Engineer: The target is an SCP2 sterol-binding domain-containing protein from unclassified Candidatus Dadabacteria.

Target sequence: MLKDRLHIGFSETAEEEWNLIREKIGNGIELPLPDSGRWFEATLDGDNIKIEGAKLNVRPIMINPPETITFEDFKKVVDIYPDILKGGVQMMSGKLELQKTMTNFKYIFMLIYSLV

Starting antibody Fv, with heavy (HC) and light (LC) chains each numbered sequentially: VH: EVQLLESGGGLVQPGGSLRLSCAASGFTFSNYRMSWVRQAPGKGLEWVSSISDDGSDIYYADSVKGRFTISRDNSKNTLYLQMNSLRAEDTAVYYCARGYDEKRDISNGYDVWGQGTTVTVSS VL: QAVLTQPASLSASPGASASLTCTLRSGINVRLYQIYWYQQKPGSPPQYLLRYFFDFYKQQGSGVPSRFSGSKDASANAGILLISGLQSEDEADYYCMIIHDFSHVFGGGTKLTVL

In silico complex, binder last:
């Protein structure tokens, strides 16, 4: 599914993926960050997604205040997602300009990876 | 040339104490989470303890909690393990390992290991 | 139940491939964990080989040949280290590791024999 939808030019799928992710979040979901092994909680917050330290997992991320993911933020990641997949290790190396300037990038990535 | 060199191992009786040191060179020590990993004779690897770059975040394996204390001195590029109330099952080679780059949020796993220092707990 | 389980030994011929498995405990989903792999030869400290989260989120250790690669088998809830084109120097102990809860958890290790 995900591989088949990673062609350049699938910008119209961003709204569908956003809605799917929000549906799967439901009342809240906890996911890990691959590198640190710390967990975050994603919850619905109006039209946005709120990111906090996990409440059920014993090793939460350390953020204060909570991060917000807007559809605009999400769409920016979706629009470059094929380039991330081509690079293989670019997430780990911090080479993408968006990773340098967007603090919520890693949470959006994990939501896409885990729920789509 | 990134290097880690452990010292302080030796023979000690049950109930005794030892202090291990790990001297780091060739990298910015203060950026990295550091760990102790041990290996009993003929056995696998067992994580012992880790400490964050600034020393504020410390974890221990259940088998050593309350007996071992990890610490670091960033001005001396040195990691320490104070081992108290030693038991026969603590007999192992103790490795110092460089872990997570806390400043860059990049995990390379334990990408640099020392040669190890041997602790033998025997009566 | 152990968090990570590895077979104790595996044998393969020079030039063949070896597939080393690292099975996570039931209730720990391999899809959510980065799997780290280490090689240890007798009398030496472990050496980092690679880490694998998925095909586009992975890293080869410095100087590690491309014939070493990581993958996952989701149906078996396992991480996999593939070694192709086996050479005699690949004979070693291999450990997997994950970061789970407050600890870094190692598997029991697999002794690979190249006959």
């Amino acid at each position: 599914m995900l591989k088949d939808r990673l062609h350049i030019g699938f910008s119209e799928t961003a709204e569908e993926e956003w809605n799917l992710i929000r549906e799967k979040i439901g009342n809240g979901i906890e996911l890990p960050l691959p590198d640190s092994g710390r967990w975050f909680e994603a919850t619905l917050d109006g039209d946005n997604i709120k990111i906090e330290g996990a409440k059920l997992n014993v090793r939460p991320i350390m953020i204060n205040p909570p991060e917000t993911i807007t559809f605009e933020d999400f769409k920016k990641v979706v629009d470059i997602y094929p380039d991330i997949l081509k690079g293989g290790v670019q997430m780990m190396s911090g080479k993408l300009e968006l990773q340098k300037t967007m603090t919520n990038f890693k949470y959006i990535f994990m939501l896409i990876y885990s729920l789509v | 040339e990134v290097q880690l060199l452990e010292s302080g191992g030796g023979l000690v009786q049950p109930g005794g104490s030892l202090r291990l040191s790990c001297a780091a060179s060739g990298f910015t020590f203060s950026n990295y989470r550091m760990s102790w990993v041990r290996q009993a004779p003929g056995k696998g690897l067992e994580w012992v303890s880790s400490i964050s770059d600034d020393g504020s975040d410390i974890y221990y394996a259940d088998s050593v909690k309350g007996r071992f204390t990890i610490s670091r001195d960033n001005s001396k590029n040195t990691l320490y393990l104070q081992m108290n109330s030693l038991r026969a099952e603590d007999t192992a080679v103790y490795y110092c390992a460089r872990g997570y780059d806390e400043k860059r949020d990049i995990s390379n796993g334990y990408d640099v290991w020392g040669q190890g220092t041997t602790v033998t707990v025997s009566s | 139940q152990a968090v990570l389980t590895q077979p104790a030994s595996l044998s393969a011929s020079p030039g063949a491939s070896a597939s080393l498995t690292c099975t996570l405990r039931s209730g720990i989903n391999v899809r959510l964990y980065q799997i780290y792999w280490y090689q240890q030869k007798p009398g030496s400290p472990p050496q980092y080989l690679l880490r694998y989260f998925f095909d586009f989120y992975k890293q080869q250790g410095s100087g590690v040949p491309s014939r070493f690669s990581g993958s996952k088998d989701a149906s078996a809830n396992a991480g996999i280290l593939l070694i192709s084109g086996l050479q005699s120097e690949d004979e070693a102990d291999y450990y997997c590791m994950i970061i789970h809860d407050f600890s870094h958890v190692f598997g029991g290790g697999t002794k690979l024999t190249v006959l």

Analyst: None of these binders has been made or assayed, so every structure and outcome is a prediction.

Engineer: What happens with HC Glu102 to Tyr, in CDR-H3?

Analyst: It ranks far worse than the starting sequence. The glutamate has no steady contact with the target, yet the tyrosine variant cannot be placed reliably. The contacts do not explain the drop.

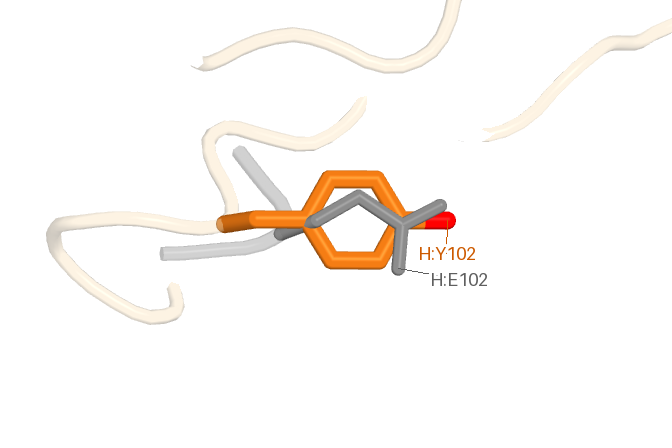
HC Glu102 to Tyr is overlaid on the parent pose, old side chain gray and new orange, with no target residue (blue in other close-ups) near enough to draw. Each close-up shows one of several predicted models, with close polar atoms joined by dashes; the description keeps to bonds found in a majority of the models.

Engineer: And LC Gln34 to His, in CDR-L1?

Analyst: The modelled interaction gets weaker. Glutamine hydrogen-bonds to target Asp35 and the backbone of target Pro34. Histidine keeps the backbone bond but only rests against Asp35. The pose shifts and HC Asp57 loses its salt bridge to target Arg38, so lost polar contacts may be the cost.

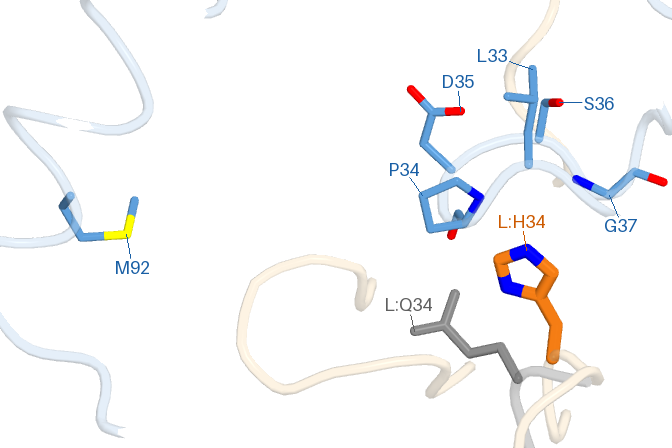
LC Gln34 to His is shown with target Leu33 through Gly37 and Met92.

Engineer: How about combining HC Tyr59 to Phe in CDR-H2, HC Asp105 to Ser in CDR-H3 and LC Arg51 to Tyr in the framework?

Analyst: The calculation strongly disfavors the set. In the parent sequence, HC Asp105 forms a salt bridge with target Lys106, while HC Tyr59 grazes target Arg38 and Arg59, and LC Arg51 grazes target Asp35. The variant has no dependable pose. Serine cannot keep the salt bridge, but no single mutation can be blamed.

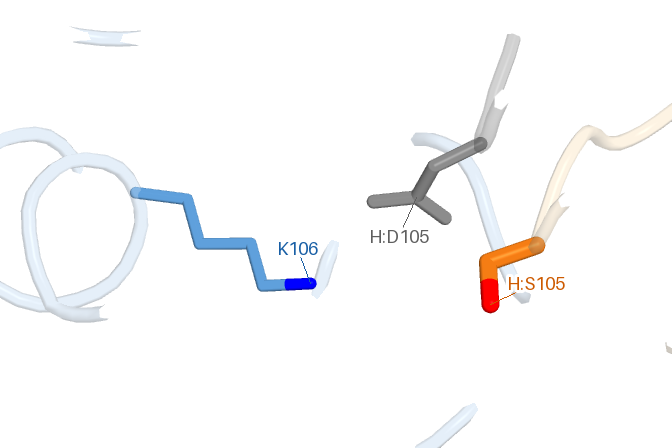
HC Asp105 to Ser is shown beside target Lys106.

Engineer: What if HC Glu102 to Tyr and LC Gln34 to His come together with LC Asp101 to Arg, in CDR-L3?

Analyst: That ranks better and becomes the parent sequence. HC Tyr102 now brushes target Arg59. LC His34 lies against target Pro34 and keeps the backbone bond, without glutamine's bond to target Asp35. LC Arg101 only skims target Leu56 and Val58, where aspartate sat against Val58.

In the shifted pose, LC Leu32 and LC Tyr33 reach target Trp39. Target Arg38 loses its salt bridge with HC Asp57, but also its like-charge neighbor HC Arg33. Two of these mutations rank worse alone and the third is not isolated, so the credit belongs to the combination.

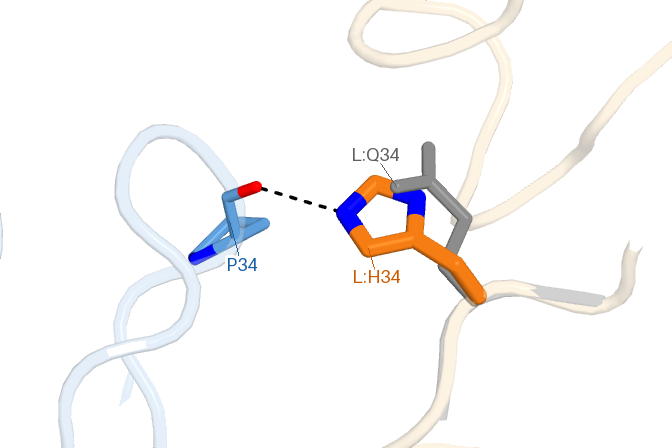
LC Gln34 to His is shown by target Pro34, with the old binder overlaid on the new pose.

Engineer: On that parent sequence, what does LC Phe102 to Arg do in CDR-L3?

Analyst: It weakens the modelled interaction. Both side chains contact target Val58, but an aromatic ring probably suits that nonpolar neighbor better than a charged group does. LC Arg31 and LC Phe53 also lose contacts with target Tyr113.

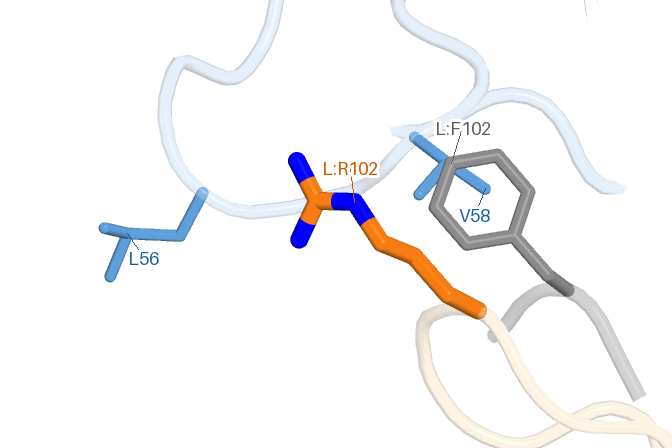
LC Phe102 to Arg appears with target Leu56 and Val58.

Engineer: And LC Phe56 to Tyr, in CDR-L2?

Analyst: It ranks about the same, so phenylalanine stays. The pose shifts, and the ring moves from target Val89 and Gln90 to Leu85 and Lys86. Adding the hydroxyl seems to trade one patch for a comparable one.

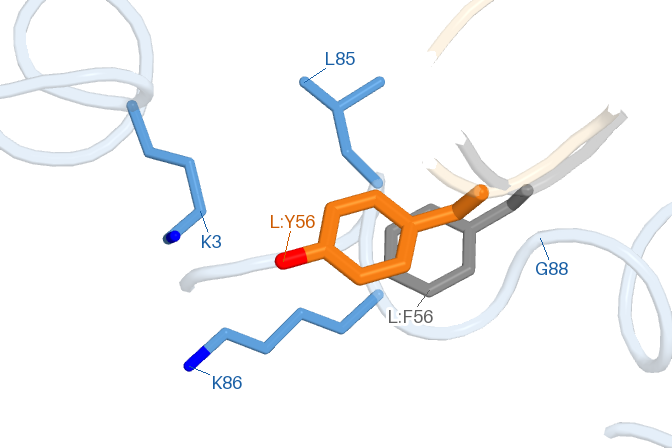
LC Phe56 to Tyr is shown with target Lys3, Leu85, Lys86 and Gly88, the old binder overlaid on the new pose.

Engineer: How does LC Leu32 to Asn fare in CDR-L1?

Analyst: It ranks far worse. Leucine nestles against target Leu31, Pro32 and Trp39, whereas the asparagine variant yields no trustworthy pose. Asparagine is similar in size but polar, which suggests this patch needs a hydrophobic partner.

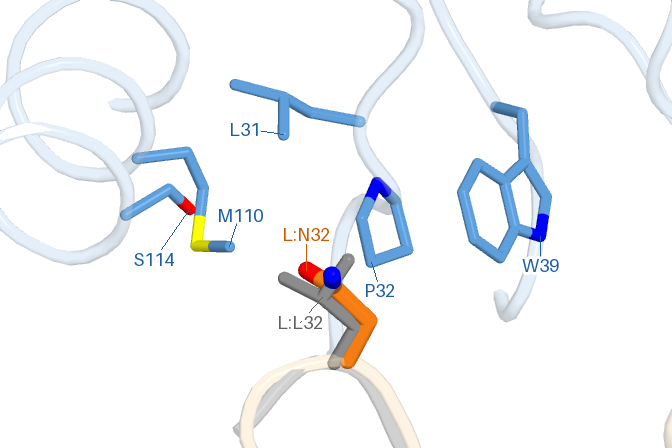
LC Leu32 to Asn is overlaid on the parent pose among target Leu31, Pro32, Trp39, Met110 and Ser114.

Engineer: What about HC Asp105 to Tyr?

Analyst: The modelled interaction gets much weaker. Aspartate only grazes target Asp35 in this parent sequence, and with tyrosine the binder's placement is uncertain. So faint a contact does not account for the loss.

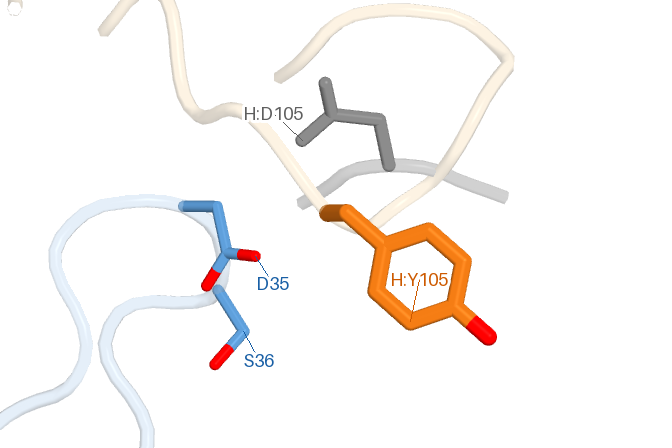
HC Asp105 to Tyr appears near target Asp35 and Ser36.

Engineer: And HC Asp105 to His?

Analyst: That ranks worse, so aspartate stays. Histidine brushes target Asp35 as aspartate does, but the pose shifts and HC Ile106 leaves target Ser36. Both trials suggest that CDR-H3 accommodates a small acidic residue here better than a ring.

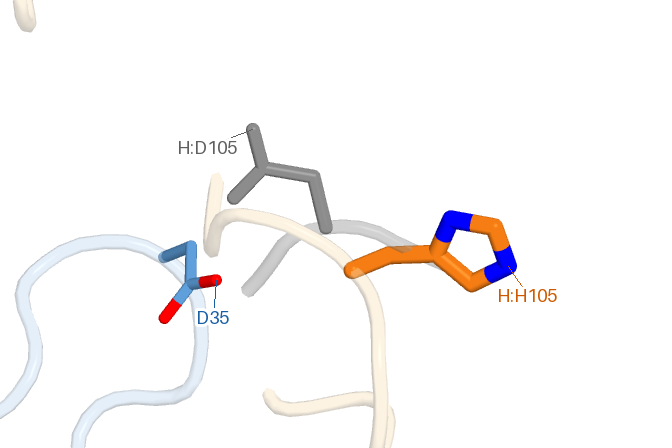
HC Asp105 to His is shown by target Asp35, with the old binder overlaid on the new pose.

Engineer: What comes of LC Tyr57 to Ser, in CDR-L2?

Analyst: The calculation favors it, and it joins the parent sequence. Tyrosine lies against target Pro34 and Asp35, while serine touches Pro34 and hydrogen-bonds to its backbone. The smaller residue may let the loop settle closer: in the shifted pose, LC Phe53 gains target Pro32 and LC Phe54 gains target Pro34. Some contacts go, including that of LC Leu32 with target Trp39.

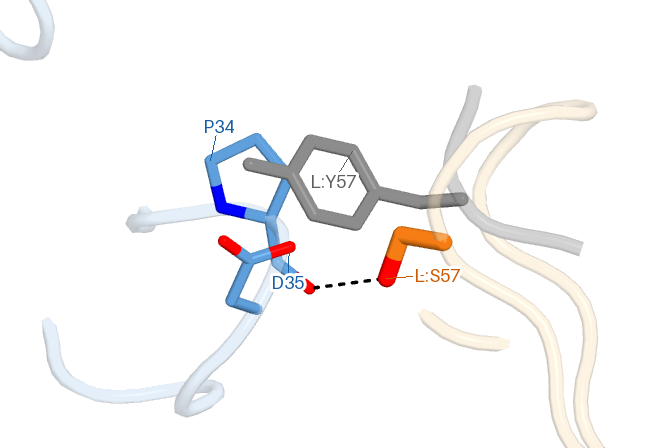
LC Tyr57 to Ser is shown with target Pro34 and Asp35.

Engineer: How about LC Arg31 to Gln, in CDR-L1?

Analyst: The modelled interaction gets weaker. Arginine lies along target Tyr113 and hydrogen-bonds to its backbone. Glutamine makes no lasting contact, perhaps because it lacks the reach.

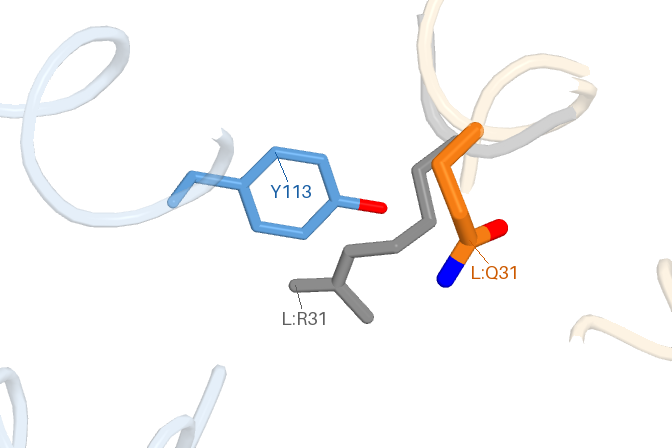
LC Arg31 to Gln appears beside target Tyr113.

Engineer: And HC Ser107 to Pro, in CDR-H3?

Analyst: The modelled interaction gets stronger, and proline is carried forward. Serine makes a backbone-to-backbone hydrogen bond with target Ser36. Proline instead fits against target Ser36 and Gly37, and its ring may stiffen the loop. This apparently outweighs both the lost bond and HC Arg33 approaching the like-charged target Arg59.

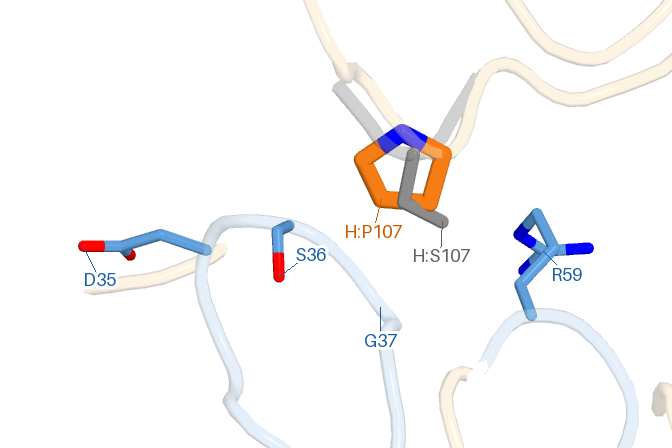
HC Ser107 to Pro is shown with target Asp35, Ser36, Gly37 and Arg59.

Engineer: What does LC Phe53 to His do in CDR-L2?

Analyst: It is heavily disfavored by the calculation. Phenylalanine covers target Pro32 and Pro34, but histidine keeps only Pro34. LC His34 also switches its hydrogen bond from the backbone of target Pro34 to that of Ser36. The two prolines likely prefer the larger, less polar ring.

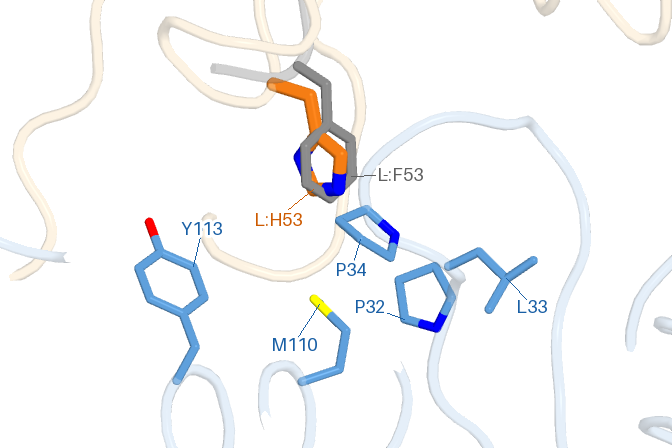
LC Phe53 to His appears among target Pro32, Leu33, Pro34, Met110 and Tyr113.

Engineer: And its neighbor, LC Phe54 to Met?

Analyst: That ranks worse. Methionine retains target Phe109 and Tyr113 but loses Pro34, and LC His34 loses its bond to that proline's backbone. A flat ring may bridge the target's loop and helix better than a flexible chain.

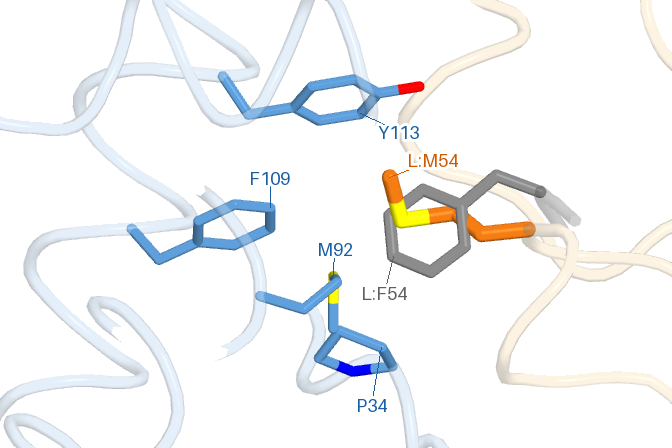
LC Phe54 to Met is shown with target Pro34, Met92, Phe109 and Tyr113.

Engineer: What about HC Pro107 to Asn?

Analyst: The calculation disfavors it, so proline stays. Asparagine still touches target Ser36 but gives up Gly37. Both serine and asparagine rank below proline, consistent with a compact, rigid residue suiting this spot.

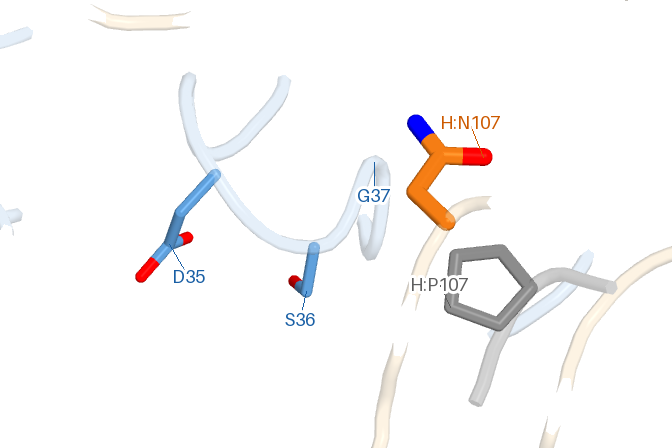
HC Pro107 to Asn appears with target Asp35, Ser36 and Gly37.

Engineer: Which design ranks best overall?

Analyst: The one carrying HC Glu102 to Tyr, HC Ser107 to Pro, LC Gln34 to His, LC Tyr57 to Ser and LC Asp101 to Arg. It ranks far better than the start, and its interface is predicted with confidence.

Its sequence: VH: EVQLLESGGGLVQPGGSLRLSCAASGFTFSNYRMSWVRQAPGKGLEWVSSISDDGSDIYYADSVKGRFTISRDNSKNTLYLQMNSLRAEDTAVYYCARGYDYKRDIPNGYDVWGQGTTVTVSS VL: QAVLTQPASLSASPGASASLTCTLRSGINVRLYHIYWYQQKPGSPPQYLLRYFFDFSKQQGSGVPSRFSGSKDASANAGILLISGLQSEDEADYYCMIIHRFSHVFGGGTKLTVL

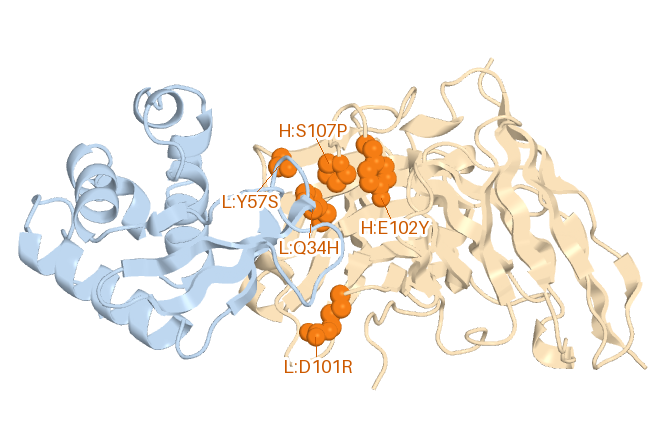
The whole final complex shows the target in pale blue and the binder in pale orange, with side chains that differ from the start as orange spheres.

Engineer: So what does this target want from a binder?

Analyst: The predictions favor nonpolar cover around target Pro32 and Pro34 and the nearby helices, supplied by LC Leu32, LC Phe53 and LC Phe54. They also favor hydrogen bonds to the target's backbone, from the small LC Ser57 to Pro34 and the long LC Arg31 to Tyr113. LC His34 bonds to target Pro34 too, but is favored only as part of the combination with HC Tyr102 and LC Arg101.

Elsewhere, rigid HC Pro107 suits target Ser36 and Gly37, aromatic LC Phe102 suits target Val58, and acidic HC Asp105 pairs with target Arg38 in the final model. LC position 56 accepts Phe or Tyr. The predictions argue against polar or charged replacements at LC positions 32, 53 and 102, a flexible chain at LC 54, a shorter one at LC 31, and bulky rings at HC 105 or LC 57.